Scientist: The target is a DUF1877 family protein from Bordetella: MSLPNALFLARRDDAIDYVGGEGDAVRNLFEFGGITDLDLGNLYAIVTAQEFDFDQHELSPLQADADGELFELPEDLVAALADMDEADVQRIALEWSRTEELNCDEQDLIPLVQALASLARAAGGEDRVYFMQ

The starting binder is a nanobody, numbered sequentially along its chain: QVQLQESGGGLVQAGGSLRLSCAASGSISSILYMGWYRQAPGKEREFVAGISSGGSTRYADSVKGRFTISRDNDTVYLQMNSLKPEDTAVYYCAAAGFPFVTNERFFRYWGQGTQVTVSS

Modelled complex:
């Protein structure tokens, strides 16, 4: 069984309510499994064309409790994701699939990279992109 | 929360047919892909077939031409024809928020499984 995951668009307070089981005012919800905050850190370095740096690319949870951990994606990551075209999606999925932590077929990651790009393009104003593990 | 319930497993002679059903309930609006995995004794769980909310299907090479996945509302079916002893396994229904996923690590919800036994 994989670890549970979610990606979604929300205002900060709504995201916190969602993780705590107290609301459902999230949008563009994707429920899946098998991705960790370290995997997103690797993606962050890849999408921004940097070597992975633990201090820069490690995500810190906004909230962690018995039901899960909530992460807000950094603004520069969101901006880079929003700018991806189809060729970028293919390249990023391939590069991410080759990380030691994932080591999987890049075709399995394309839908996830596409979802991240879609969420990133929809972010703005008070809406941010959230990851739950 | 989504719950998946399989049914339709059983014992069948080689060459026979079975139809598995998977009923989804709960907060199903985020489910974009449903499929079947199977696990034979002593083997790793493997992808069998999947269907997207838009009706597009995928099959493992080992079952193409013999198995058909379909859906009716919140229920997904696996029609299994020309069954072989090698098809003996526990069959699991699975669901994910992404279409066309074959790697089990990315599926969020799983059923309890239903046994299919094909005698020679």
């Amino acid at each position: 069984m994989s670890l549970p995951n979610a990606l979604f668009l929300a205002r900060r307070d709504d995201a916190i309510d969602y993780v705590g089981g107290e609301g459902d005012a999230v949008r563009n919800l994707f429920e899946f499994g098998g991705i960790t905050d370290l995997d997103l850190g690797n993606l962050y370095a890849i999408v921004t064309a940097q070597e992975f740096d633990f201090d820069q690319h490690e995500l810190s949870p906004l909230q962690a409790d018995a039901d899960g951990e909530l992460f807000e994606l950094p603004e520069d990551l969101v901006a880079a994701l929003a700018d991806m075209d189809e060729a970028d999606v293919q390249r990023i999925a391939l590069e991410w699939s080759r990380t030691e932590e994932l080591n999987c077929d890049e075709q399995d990651l394309i839908p996830l990279v596409q979802a991240l790009a879609s969420l990133a393009r929809a972010a703005g104003g008070e809406d941010r992109v959230y990851f739950m593990q | 929360q989504v719950q998946l319930q399989e049914s339709g497993g059983g014992l069948v002679q080689a060459g026979g047919s079975l139809r598995l059903s998977c009923a989804a309930s709960g907060s199903i609006s985020s489910i974009l892909y449903m499929g079947w995995y199977r696990q034979a004794p002593g083997k790793e769980r493997e992808f069998v077939a999947g269907i997207s909310s838009g009706g597009s299907t995928r099959y493992a090479d080992s079952v193409k031409g013999r198995f058909t996945i379909s859906r009716d509302n919140d229920t997904v079916y696996l029609q299994m024809n020309s069954l072989k002893p090698e098809d003996t396994a526990v069959y699991y229904c699975a669901a994910a928020g992404f279409p066309f996923v074959t790697n089990e690590r990315f599926f969020r919800y799983w059923g309890q499984g239903t046994q299919v036994t094909v005698s020679s």

Colleague: All structures and binding outcomes here are computed predictions, not assay measurements.

Scientist: Does isoleucine in place of the binder's Thr102, in CDR3, improve recognition of the target?

Colleague: No, predicted recognition worsens. Threonine hydrogen-bonds to target Asp108, and isoleucine lacks its hydroxyl, which may explain the loss. The design has no reliable pose, and the starting nanobody remains our reference.

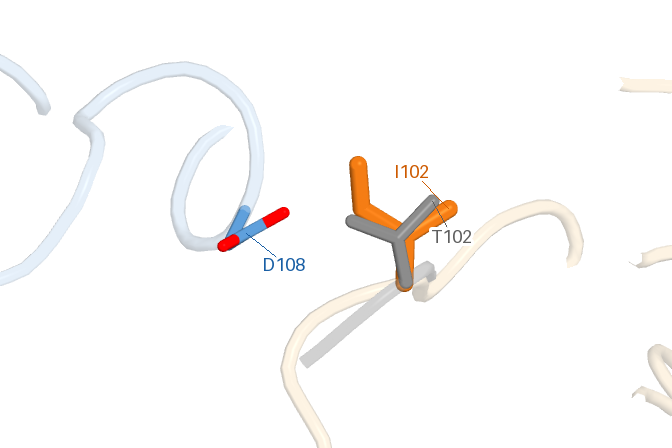
Isoleucine in place of Thr102 near target Asp108, with the old side chain gray, the new orange and the target blue. In every panel, a dashed line is a polar contact in that particular model; some don't hold up in repeat predictions, and the text doesn't count them.

Scientist: Do leucine in place of Phe98 and lysine in place of Thr102, both in CDR3, give the target a stronger partner?

Colleague: Yes, a stronger predicted partner, and the new reference. Leucine keeps phenylalanine's hydrophobic contacts with target Phe30, Phe32 and Leu112, with less contact at Pro111 and Ala115. Lys102 bonds to target Asp108 through its backbone. Neither change can take the credit alone.

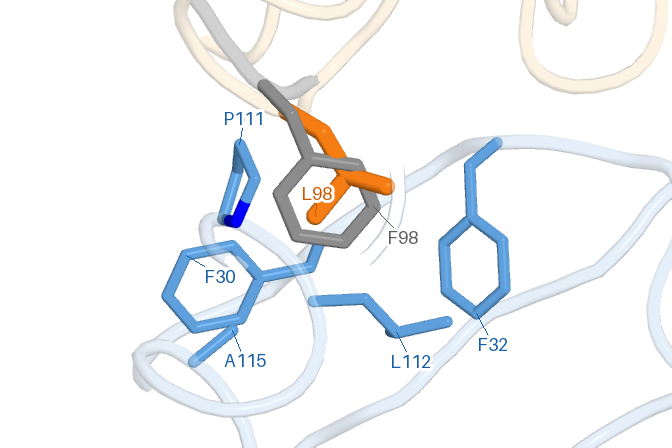
Leucine in place of Phe98, with target Phe30, Phe32 and Leu112.

Scientist: Evaluate glutamate in place of the binder's Arg108, in CDR3: better, worse or equivalent?

Colleague: A far worse binder, by prediction. Arginine lies against target Pro4, Glu31 and Phe32. No dependable pose emerges for glutamate, but its negative charge may repel Glu31.

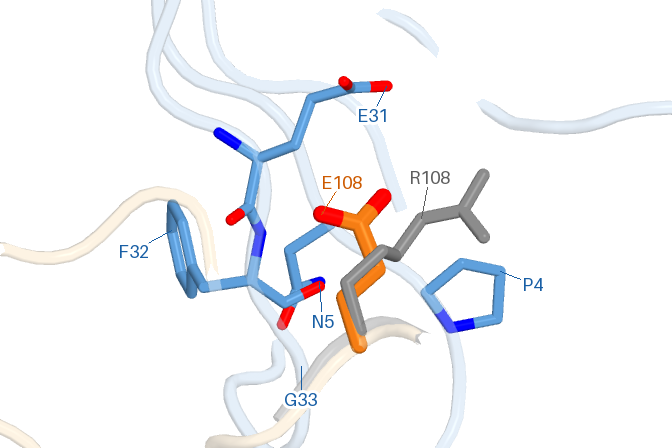
Glutamate in place of Arg108, overlaid on the reference pose beside target Pro4, Glu31 and Phe32.

Scientist: Is binding lower or higher with tyrosine in place of Ser30, in CDR1, and histidine in place of Leu98?

Colleague: Much lower, as modelled. Ser30 touches target Leu29 and hydrogen-bonds to Glu31, while the binder's Leu98 occupies a hydrophobic patch. Tyrosine could be too bulky or histidine too polar, but the new arrangement is uncertain.

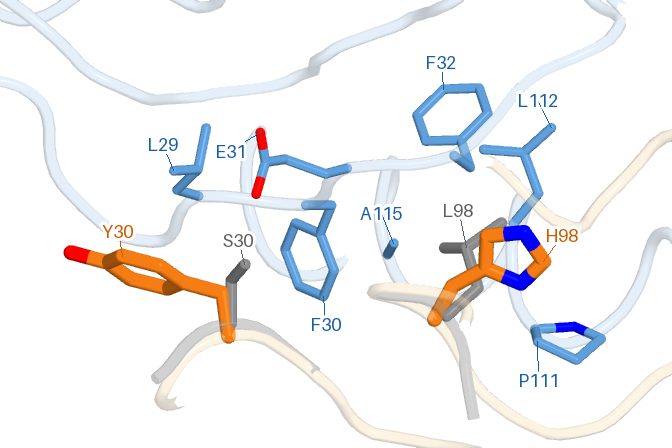
Tyrosine in place of Ser30 and histidine in place of Leu98, overlaid on the reference pose near target Leu29, Glu31 and Leu112.

Scientist: Suppose valine goes in place of Phe106, in CDR3. What happens to binding?

Colleague: It is predicted to weaken sharply. Phe106 pairs its backbone with target Gly33 and rests against Ile35, Asp108 and Leu109. Valine is probably too short to fill that space, though the design cannot be placed with confidence.

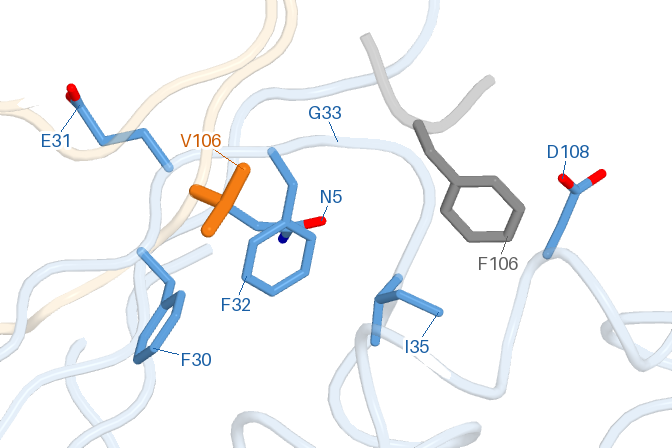
Valine in place of Phe106, overlaid on the reference pose by target Gly33, Ile35 and Asp108.

Scientist: Would tryptophan in place of Arg108 be an upgrade?

Colleague: No, a large predicted downgrade. The ring keeps target Pro4 and Phe32 and reaches Ser2, Leu3 and Gly33, but leaves Glu31. Binder Arg105 gains contact with target Leu102 yet loses its backbone bond to Ser2, and binder Asn103 loses its own to target Asp108. The bulk may be displacing the loop.

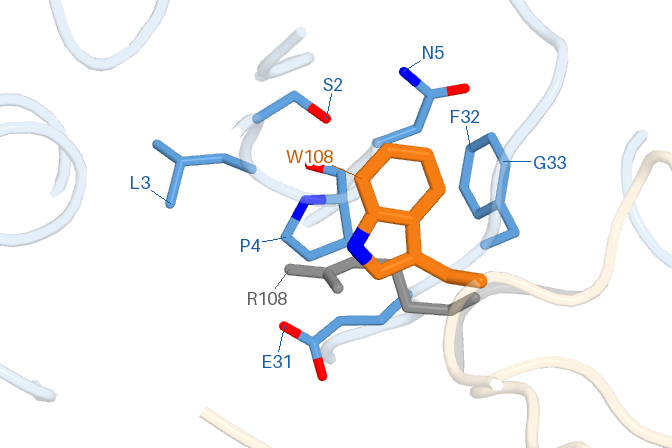
Tryptophan in place of Arg108, with target Ser2, Leu3, Pro4 and Phe32.

Scientist: Do glycine in place of Pro99 and asparagine in place of Lys102, both in CDR3, improve recognition?

Colleague: No, computed recognition worsens. Either residue at 99 only grazes target Pro111. Asn102 loses the backbone bond to target Asp108, and binder Asn103 now bonds to that aspartate through its side chain instead of its backbone. Glycine may also loosen the loop.

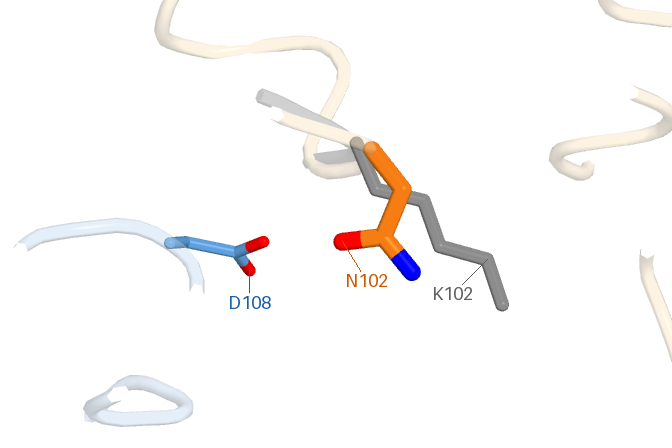
Asparagine in place of Lys102, beside target Asp108.

Scientist: Do valine in place of Gly97, in CDR3, and glutamine in place of Arg108 make a stronger partner?

Colleague: No, a far weaker one in the prediction, with no trustworthy pose. Gly97 bonds backbone to backbone with target Glu31, a close approach that valine could obstruct. Glutamine also removes a positive charge near Glu31, so either change could be responsible.

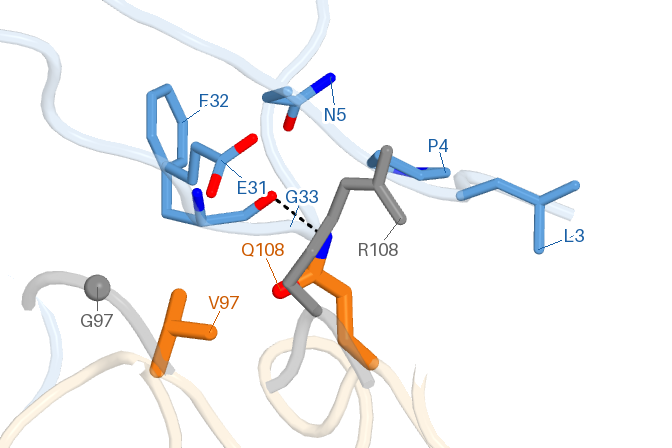
Valine in place of Gly97 and glutamine in place of Arg108, with target Pro4, Glu31 and Phe32.

Scientist: Evaluate leucine in place of Ala96 with alanine in place of Pro99, both in CDR3.

Colleague: A much worse predicted binder. The original residues only brush target Glu31 and Pro111, respectively, and the new pose is unresolved, so contacts don't explain this.

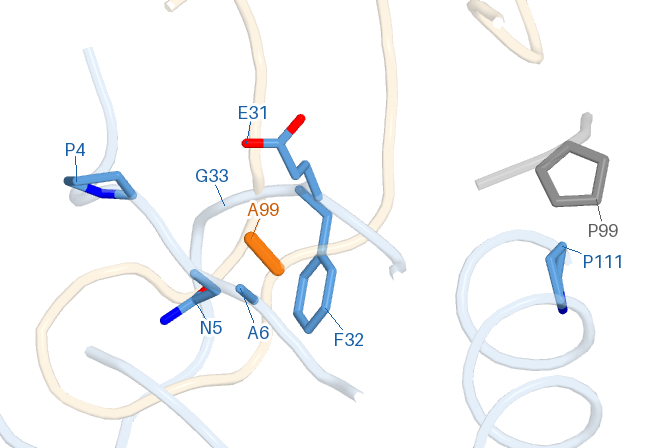
Alanine in place of Pro99, overlaid on the reference pose with target Glu31 and Pro111.

Scientist: Is binding lower or higher with tryptophan in place of Arg105, in CDR3?

Colleague: Far lower, by prediction. Arginine's backbone bonds to target Ser2 and Gly34, and its side chain to the backbones of target Gly34 and Leu102. Tryptophan gives no clear pose and probably cannot reproduce that network.

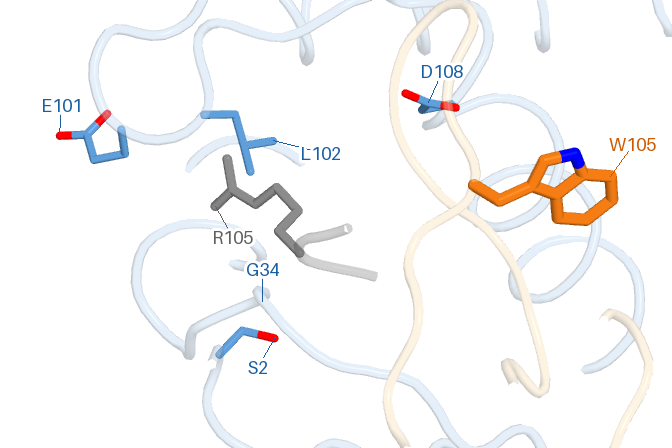
Tryptophan in place of Arg105, overlaid on the reference pose near target Ser2, Gly34 and Leu102.

Scientist: Suppose glycine goes in place of Ser30. What happens?

Colleague: Binding is expected to improve greatly, making this the reference. Serine's contacts with target Leu29 and Glu31 give way to a backbone-to-backbone bond with Glu31, and binder Val101 now meets target Asp108. Losing the side chain plausibly lets CDR1 settle closer to the target's strand.

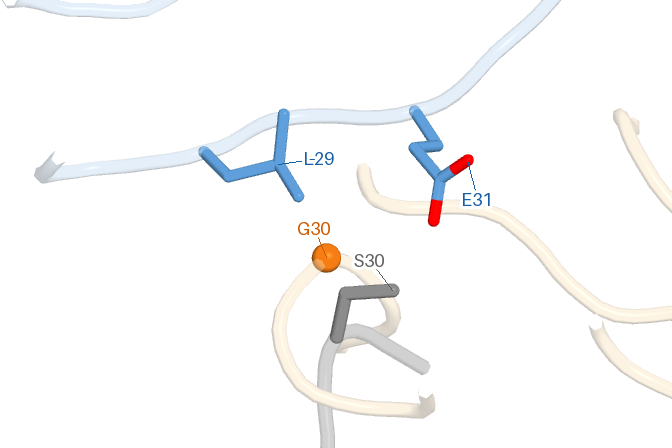
Glycine in place of Ser30, with target Leu29 and Glu31.

Scientist: Would threonine back in place of Lys102 be an upgrade?

Colleague: No, a steep predicted downgrade. The backbone bond to target Asp108 disappears, although binder Asn103 gains contacts there. Binder Gly30 loses its bond to target Glu31, and binder Leu98 shifts from target Pro111 and Leu112 toward Phe30. Lysine itself therefore matters here, perhaps by seating the loop with a positive charge near the aspartate.

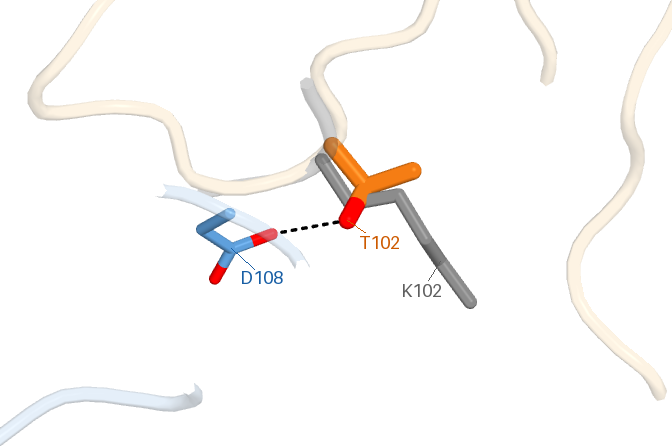
Threonine in place of Lys102, beside target Asp108.

Scientist: Do glycine in place of Phe106 and glutamine in place of Tyr109, both in CDR3, improve recognition?

Colleague: No, modelled recognition worsens greatly, and no convincing pose remains. Glycine removes the ring that meets target Ile35, Asp108 and Leu109. Glutamine replaces a tyrosine that both touches and hydrogen-bonds to target Glu31. Both losses could contribute.

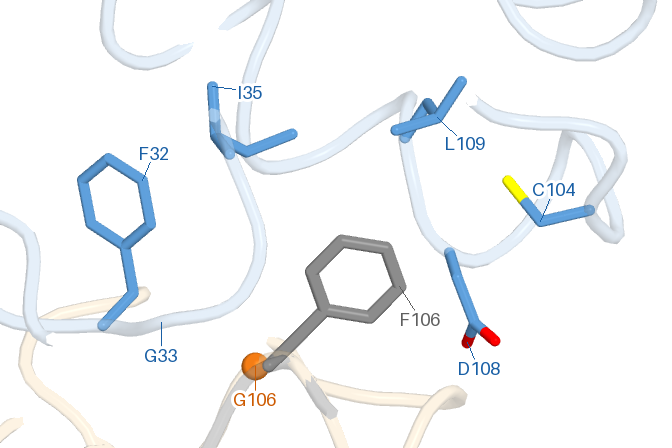
Glycine in place of Phe106, overlaid on the reference pose by target Ile35, Asp108 and Leu109.

Scientist: Do asparagine in place of Leu32, in CDR1, and alanine in place of Arg108 make a stronger partner?

Colleague: Yes, a stronger one as computed, and it becomes the reference. Asn32 largely gives up leucine's contact with target Phe30, while alanine still reaches target Pro4, Glu31 and Phe32. Binder Phe106 gains target Cys104, and binder Tyr109 gains target Pro4. A small residue at 108 may let its neighbours close in, but neither change is tested alone.

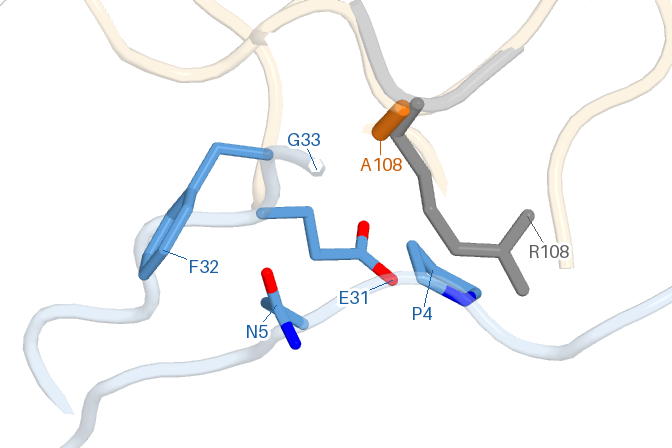
Alanine in place of Arg108, with target Pro4, Glu31 and Phe32.

Scientist: Evaluate leucine in place of Asn103, in CDR3: better, worse or equivalent?

Colleague: Far worse in predicted binding. A backbone hydrogen bond to target Asp108 becomes simple packing, and binder Phe106 loses target Cys104. A greasy side chain probably suits that charged aspartate poorly.

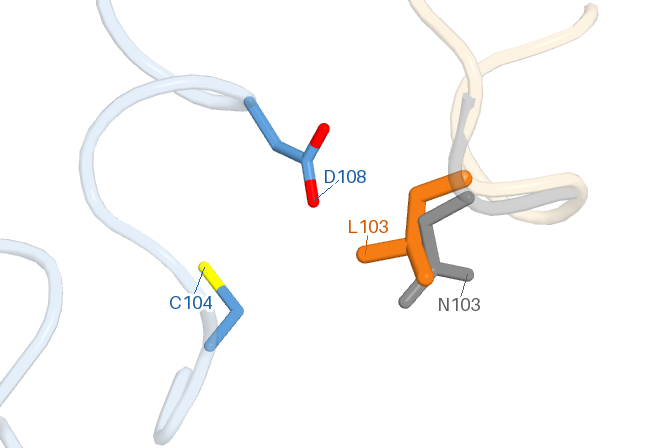
Leucine in place of Asn103, with target Cys104 and Asp108.

Scientist: Which design is best overall?

Colleague: The one carrying Gly30, Asn32, Leu98, Lys102 and Ala108, predicted to bind far better than the start, in a confident pose: QVQLQESGGGLVQAGGSLRLSCAASGSISGINYMGWYRQAPGKEREFVAGISSGGSTRYADSVKGRFTISRDNDTVYLQMNSLKPEDTAVYYCAAAGLPFVKNERFFAYWGQGTQVTVSS

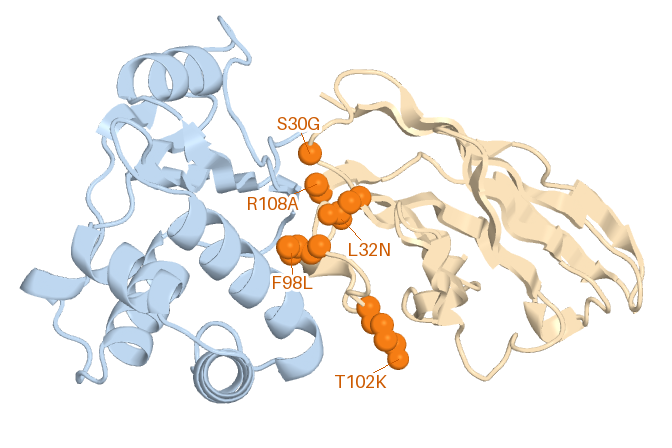
The final complex, with the target pale blue, the binder pale orange and the changed side chains as orange spheres.

Scientist: What does this target want from a binder?

Colleague: The predictions favor backbone pairing: binder Gly30 and Gly97 with target Glu31, and binder Arg105 and Phe106 with target Gly34 and Gly33. Around that, they favor leucine at 98 on the target's Phe32, Pro111 and Leu112 patch, an aromatic ring at 106, arginine's hydrogen-bond donors at 105, and tyrosine at 109 against target Glu31. Beside the target's helical Asp108, they favor the polar binder residues Lys102 and Asn103, and disfavor hydrophobic replacements. At binder position 108, alanine is accommodated, at least alongside Asn32, while the predictions argue against glutamate's negative charge or tryptophan's bulk.